Editing a minibinder against Neoehrlichia MraZ

A phenylalanine on one helix of the target, the transcriptional regulator MraZ from Neoehrlichia, anchored a greasy patch rimmed by polar side chains. A 91-residue minibinder covered it. All structures and binding effects here were computed, not measured, and may be mistaken.

Target sequence: MKLFLSTYYNKVDVKGRVSIPASFRLVLENENSILSGLIINKSYLNDCLEGSSIKRMEMLNINIEQMQVLPEIKDAFFTFLLGNSINVSFDQDGRVVIPKKLLSEVGIKDQAIFVGKGRIFEIWNPDKFEKYKEKMTQIVESEKDKIFFNK

Starting binder: MKFNLADLFNNPELREPFDELFKLAIKYEKKSKNGNEKIEKKLAKLYKKIIKIFAKMIYIYDFGDEEEAEKAIEELVKEMKEIIKEFKKEE

This is the structural model for those sequences.
């Protein structure tokens, strides 16, 4: 399986250690053949963290190298992508330590929600995710006929 | 077949407004070195918008169904043109 699916709740300890959902670890293992770690970065679209495989980051790096754009733009993409990402390793129990600075930037304290979004997953403060869901529900209902028609 | 990020930038309709956004940011950056608080605030706002454009491009790459990607690219180009228009009014 190549997709992160479903929503999970896990506790975050005082050092920033959190369990990655078992199904998400299976997706990561399937991509890399062995389970060693994952990439975490702050989302620029939502008030949350993103998690993804090391292979995804490698593919993004290759794609940016192949872009035929001004050197300044390519440098900005590398800085944006690579400079704002960290590689975190799994412990023997399938947990990772997320730096407290990253957790605080998105308001994660002692609980986190893990949300699968296909090729990435997100890590949220529970209250912020609930507000995000309410906002998304309103958008879907306002576009209801348009969505069904486009199917 | 998934498109890659390099193919996205080979589309001149997308590349041109993105290049223009970066040139605007460089222009604001040069002006901000004079210590103008309004210019510095506008530069920060412009950078935030450019970063979101880049994040949306990665999002399209991550979920790229070819037809879905084309529609998302059209919306992204519109968004970039609106940003360009907004920040050029302040010249």
């Amino acid at each position: 399986m190549k997709l992160f699916l479903s929503t999970y709740y896990n506790k975050v300890d005082v050092k920033g250690r959190v369990s990655i959902p078992a199904s998400f670890r299976l997706v990561l293992e399937n991509e890399n053949s062995i389970l060693s770690g994952l990439i975490i970065n702050k989302s620029y679209l939502n008030d949350c963290l993103e998690g993804s495989s090391i292979k995804r980051m490698e593919m993004l790096n290759i794609n940016i190298e192949q872009m035929q754009v001004l050197p300044e733009i390519k440098d900005a993409f590398f800085t944006f992508l690579l400079g704002n990402s960290i590689n975190v390793s799994f412990d023997q129990d399938g947990r990772v330590v997320i730096p407290k600075k990253l957790l605080s930037e998105v308001g994660i304290k002692d609980q986190a929600i893990f949300v699968g979004k296909g090729r990435i997953f997100e890590i949220w403060n529970p209250d912020k995710f609930e507000k995000y869901k309410e906002k998304m529900t309103q958008i879907v209902e306002s576009e209801k006929d348009k969505i069904f028609f486009n199917k | 077949m998934k498109f890659n990020l390099a193919d996205l930038f080979n589309n001149p309709e997308l590349r041109e407004p993105f290049d223009e956004l970066f040139k605007l940011a460089i222009k604001y950056e040069k002006k901000s070195k004079n210590g103008n608080e309004k210019i510095e605030k506008k530069l920060a706002k412009l950078y935030k918008k450019i970063i979101k454009i880049f994040a949306k491009m990665i999002y399209i790459y991550d979920f790229g169904d070819e037809e879905e990607a084309e529609k998302a690219i059209e919306e992204l180009v519109k968004e970039m043109k609106e940003i360009i228009k907004e920040f050029k009014k302040e010249e």

That phenylalanine was F80. With the target's F77, L60 and L45, it faced binder helix 3, while helices 1 and 2 covered the stretch from N63 to F77. Each mutant was built on, and compared with, the best design so far, called the working design. Edited residues are always the binder's, and the partners they touch are the target's.

1. K2→S replaced a loop lysine lying against the target's like-charged R119. The mutant was predicted to perform like the working design and was set aside. Serine scarcely reached R119, and binder Y61 lost its hydrogen bond to target N63. Any relief from repulsion may have been offset by lost contact.

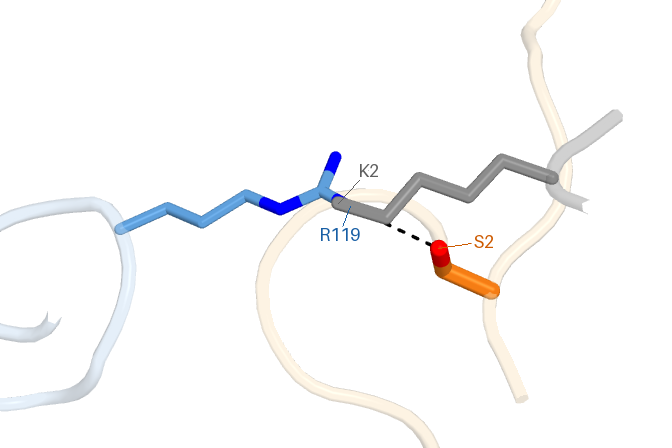
K2→S beside target R119, with the old side chain gray, the new one orange and target residues blue. Each close-up shows one of several predicted models, with close polar atoms joined by dashes; the text goes by what most predictions agree on, which may be fewer bonds.

2. K52→R and D62→E changed helix 3, where K52 grazed Y44 and L45, and D62 made a salt bridge with R56 and a backbone hydrogen bond with R119. With both swapped in, modelled binding stayed much the same, and neither was kept. R52 hydrogen-bonded to the L45 backbone, while E62 held the salt bridge but lost R119, perhaps an even trade.

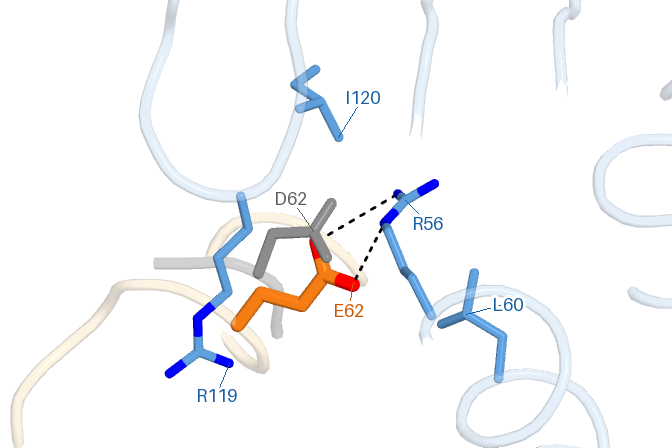
D62→E with target R56, L60, R119 and I120.

3. A6→P altered a helix 1 alanine resting on Q66. Predicted binding was higher, and the edit entered the working design. Proline touched N63 as well as Q66, although binder Y61 lost its hydrogen bond. Proline often suits the first turn of a helix, where its ring may have stiffened the backbone while adding contact.

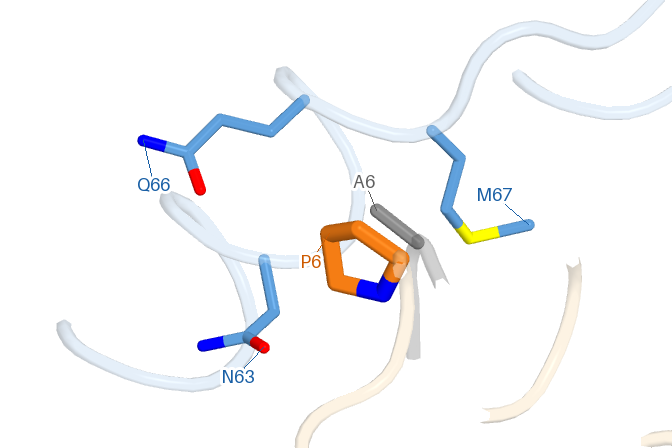
A6→P with target N63, Q66 and M67.

4. R15→Y removed a helix 2 arginine that hydrogen-bonded to the Q68 backbone. The mutant was computed to match the working design and was not kept. Tyrosine lay against Q68 and V69, while binder F9 gained contacts and L5 lost them. The arginine's bond seemed replaceable.

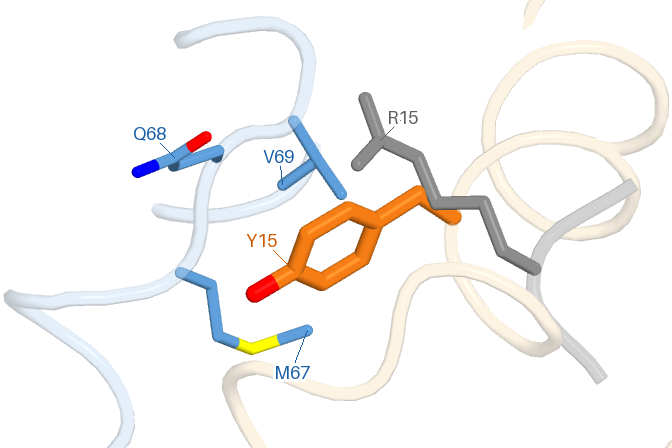
R15→Y with target M67, Q68 and V69.

5. L5→V, R15→G, F22→L and E67→D came together. L5 had touched N63 and M67, R15 the Q68 backbone, and F22 the side chain of I73; E67 had no regular partner. These swaps gave a far weaker predicted binder, which was discarded. No reliable bound arrangement emerged. Shrinking several contact residues, or loosening a helix with glycine, could have been responsible.

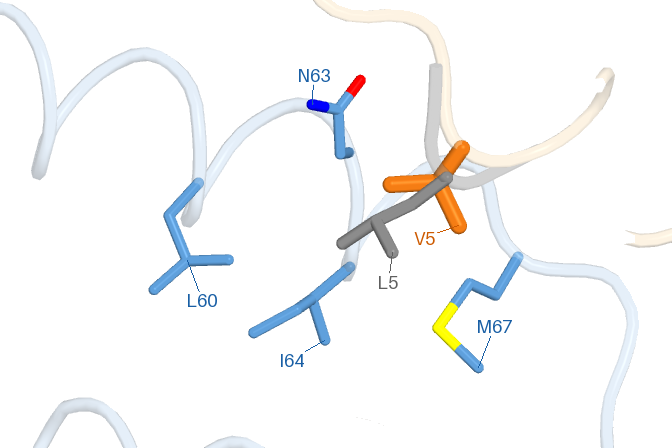
L5→V with target L60, N63, I64 and M67.

6. I58→L changed a helix 3 residue nestled against L60 and F77. Expected binding was lower, so isoleucine stayed. The mutant could not be placed on the target with confidence. Since leucine has the same size but branches farther from the backbone, this spot probably demanded a particular shape as well as hydrophobicity.

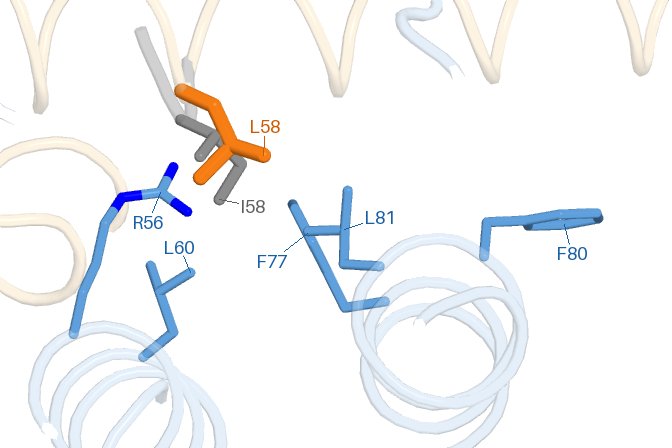
I58→L with target R56, L60, F77, F80 and L81.

7. I51→F and Y59→R both fell in helix 3, where I51 touched Y44 and F80, and Y59 brushed L45. The mutant was predicted to outperform the working design and replaced it. F51 met the same aromatic partners, R59 remained peripheral, and binder Y61 regained its bond to N63. A ring may have fitted better among rings, but neither edit was tested alone.

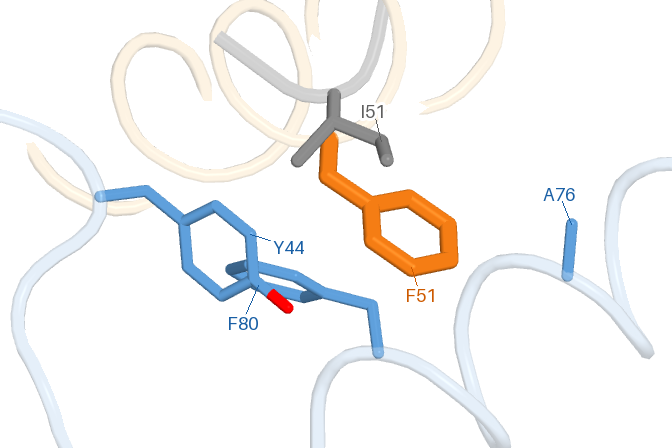
I51→F with target Y44, A76 and F80.

8. I26→R in helix 2 and G64→E in a loop changed residues with no lasting target contact. Swapping them in produced a weaker modelled binder, and the pair was dropped. Yet R26 formed a salt bridge with E72, and E64 another with R119, so the contacts did not explain the result. Exposed salt bridges often earn little, and the loop may have needed glycine's flexibility.

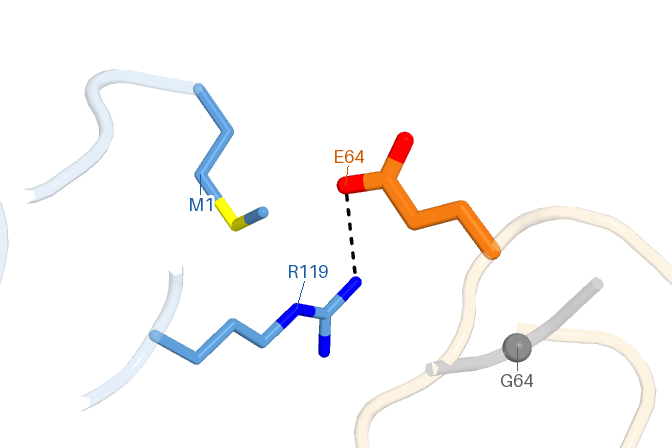
G64→E with target M1 and R119.

9. A55→Y enlarged a helix 3 alanine tucked against L45 and F80. Predicted binding was far lower, and alanine was retained. Tyrosine reached Y44 and L45 and hydrogen-bonded to E50, but lost F80. Binder F22 and F54 also left A76, and L5 lost its backbone bond to N63. The bulky ring probably propped the surfaces apart.

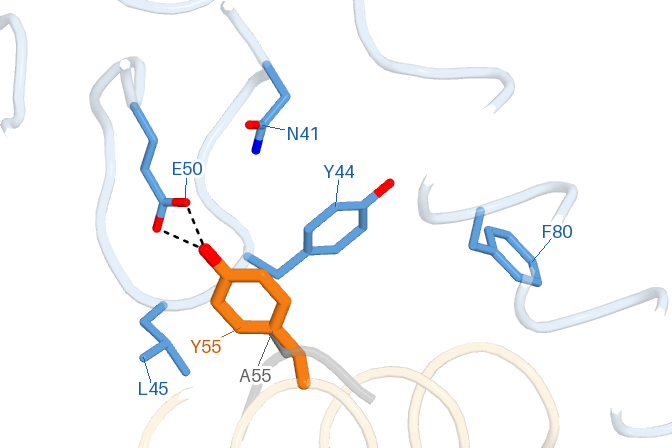
A55→Y with target N41, Y44, L45, E50 and F80.

10. Y61→Q replaced a helix 3 tyrosine that leaned on L60 and N63 and hydrogen-bonded to the latter. In the prediction, the mutant performed like the working design, which stood unchanged. Glutamine preserved the bond without the packing, suggesting that the ring was dispensable.

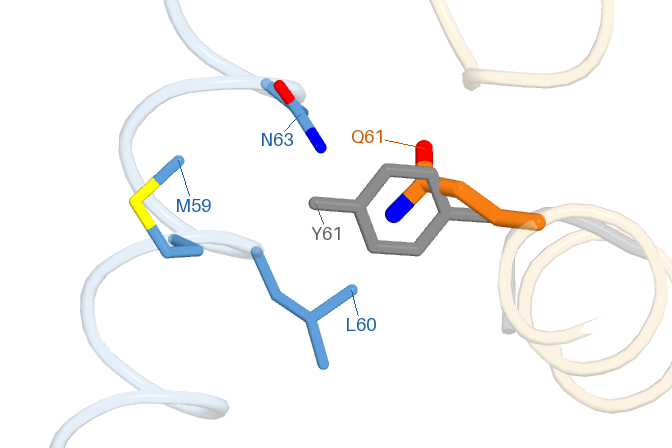
Y61→Q with target M59, L60 and N63.

11. N4→D, F9→Q, A55→D and D62→K were combined. N4 had skimmed N63, F9 had covered M67, V69 and F77, A55 had met L45 and F80, and D62 had paired with R56. The swaps left a much weaker predicted binder, and none was kept. No dependable complex was found. Polar groups on greasy surfaces and a lysine facing R56 were all plausible causes.

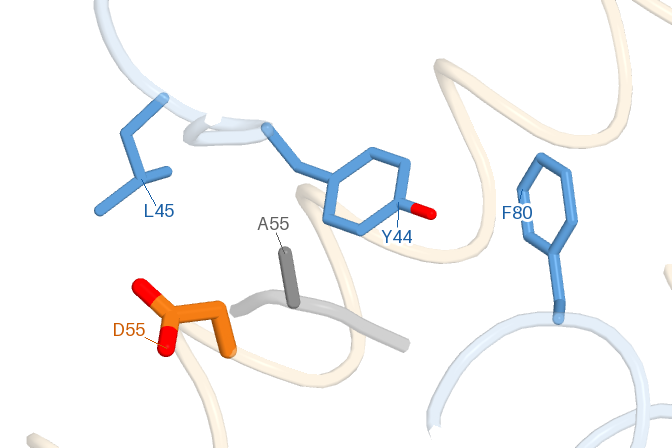
A55→D with target Y44, L45 and F80.

12. P6→M, K52→V, A55→F and R59→W came next. P6 had rested on N63, Q66 and M67, and A55 on L45 and F80, whereas K52 and R59 only grazed the L45 region. Computed binding was far lower, and the mutant was discarded. Its position on the target was uncertain. Crowding at 55 would echo the tyrosine result, though the other edits could have contributed.

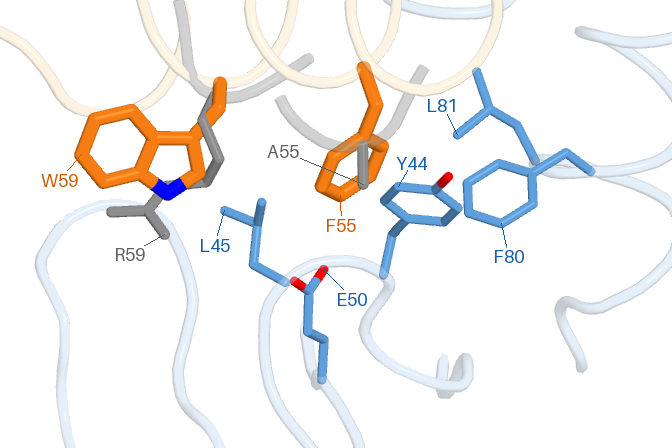
A55→F and R59→W with target Y44, L45, E50, F80 and L81.

13. F3→L, I26→R, F54→I and M57→I were made together. F3 and I26 lacked steady partners; in helix 3, F54 touched A76, F77 and F80, and M57 touched F77. The mutant was predicted to beat the working design and took its place. Both isoleucines kept those partners, L3 stayed clear, and R26 paired with E72. Binder F22 gained E72 and F51 gained A76, hinting at closer seating. No edit could be credited alone, but the return of R26 cast suspicion on G64→E in mutant 8.

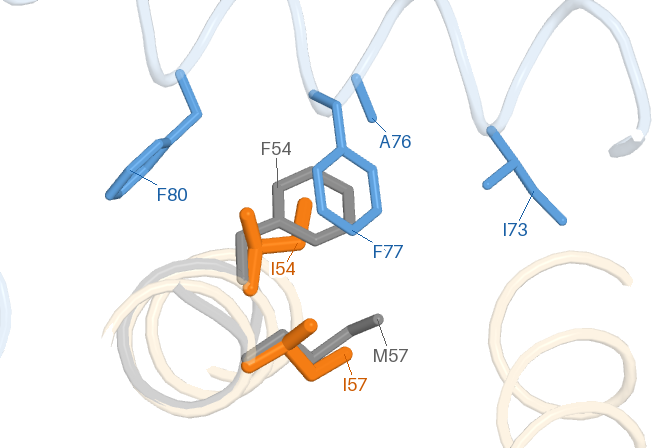
F54→I and M57→I with target I73, A76, F77 and F80.

14. N4→T changed a loop residue that barely met N63, and F18→L a helix 2 residue touching I73 and F77. Swapping in both gave a stronger predicted binder, the new working design. T4 remained marginal, L18 kept only I73, and binder R15 let go of the Q68 backbone and V69. These losses offered no explanation for the gain.

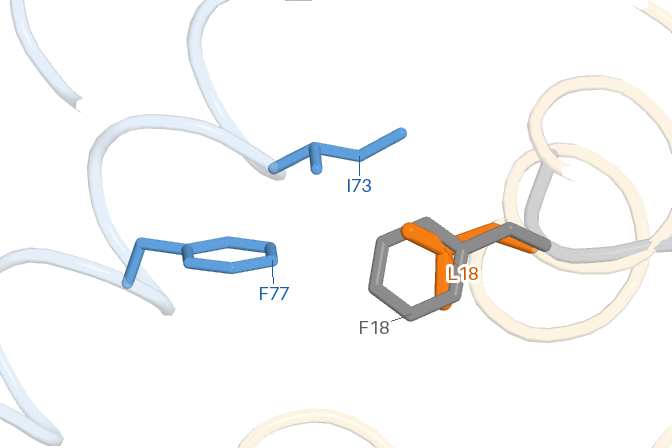
F18→L with target I73 and F77.

15. R15→I, D19→N, I54→Y and F63→L were combined. R15 had brushed Q68, D19 had brushed L70 and I73, I54 had sat on A76, F77 and F80, and binder F63 had no steady partner. Modelled binding was far lower, so none was carried forward. I15 touched V69, N19 settled on L70 and I73, and Y54 kept its partners, but binder L18 lost I73. Phenylalanine had been tolerated at 54, so a buried hydroxyl was one possible cause.

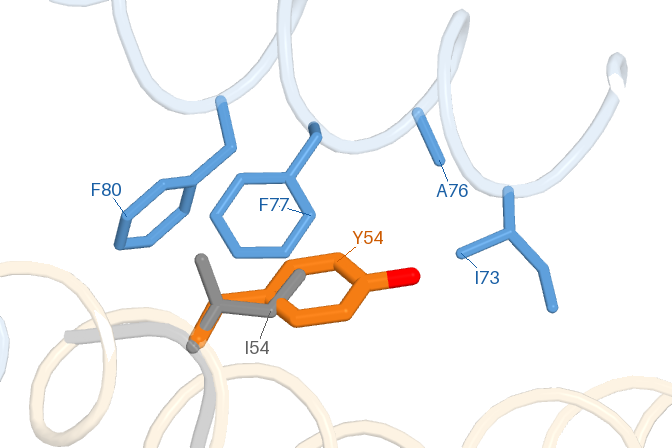
I54→Y with target I73, A76, F77 and F80.

16. R15→Y was tried again, now with the arginine only skimming Q68. The mutant was predicted to equal the working design and was not adopted. Tyrosine rested on V69, again suggesting that either side chain suited this edge.

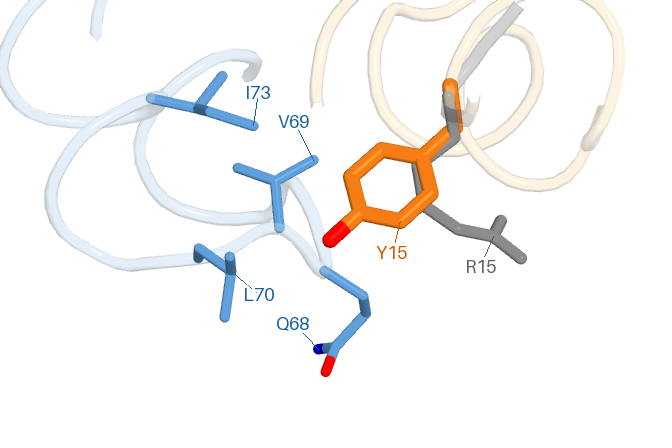
R15→Y with target Q68, V69, L70 and I73.

The best design was mutant 14, carrying F3→L, N4→T, A6→P, F18→L, I26→R, I51→F, F54→I, M57→I and Y59→R. It was predicted to bind far better than the starting binder, with a confidently modelled interface.

Final binder: MKLTLPDLFNNPELREPLDELFKLARKYEKKSKNGNEKIEKKLAKLYKKIFKIIAKIIRIYDFGDEEEAEKAIEELVKEMKEIIKEFKKEE

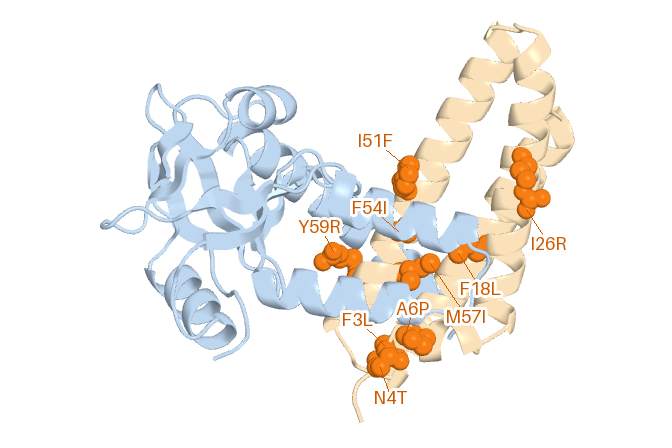
The final complex, with the target pale blue, the binder pale orange and side chains that differ from the start as orange spheres.

The predictions favored close hydrophobic cover of the target's F77 and F80 by binder helix 3: isoleucines at 54, 57 and 58, phenylalanine at 51 beside target Y44, and a small alanine at 55 against target L45. Binder L5, P6 and F9 covered the target's N63 to V69 stretch, while L18 and F22 covered I73. Of the retained edits, only proline at 6 was supported on its own.

At the rim, the favored design put an acid at 62 opposite target R56, a hydrogen-bonding side chain at 61 beside target N63, and arginines at 26 and 59 opposite target E72 and E50. Binder positions 2 and 15 appeared forgiving. The predictions argued against bulk at 55 and leucine at 58 and, less directly, against polar groups on the greasy patch, a positive charge at 62 and replacing glycine 64.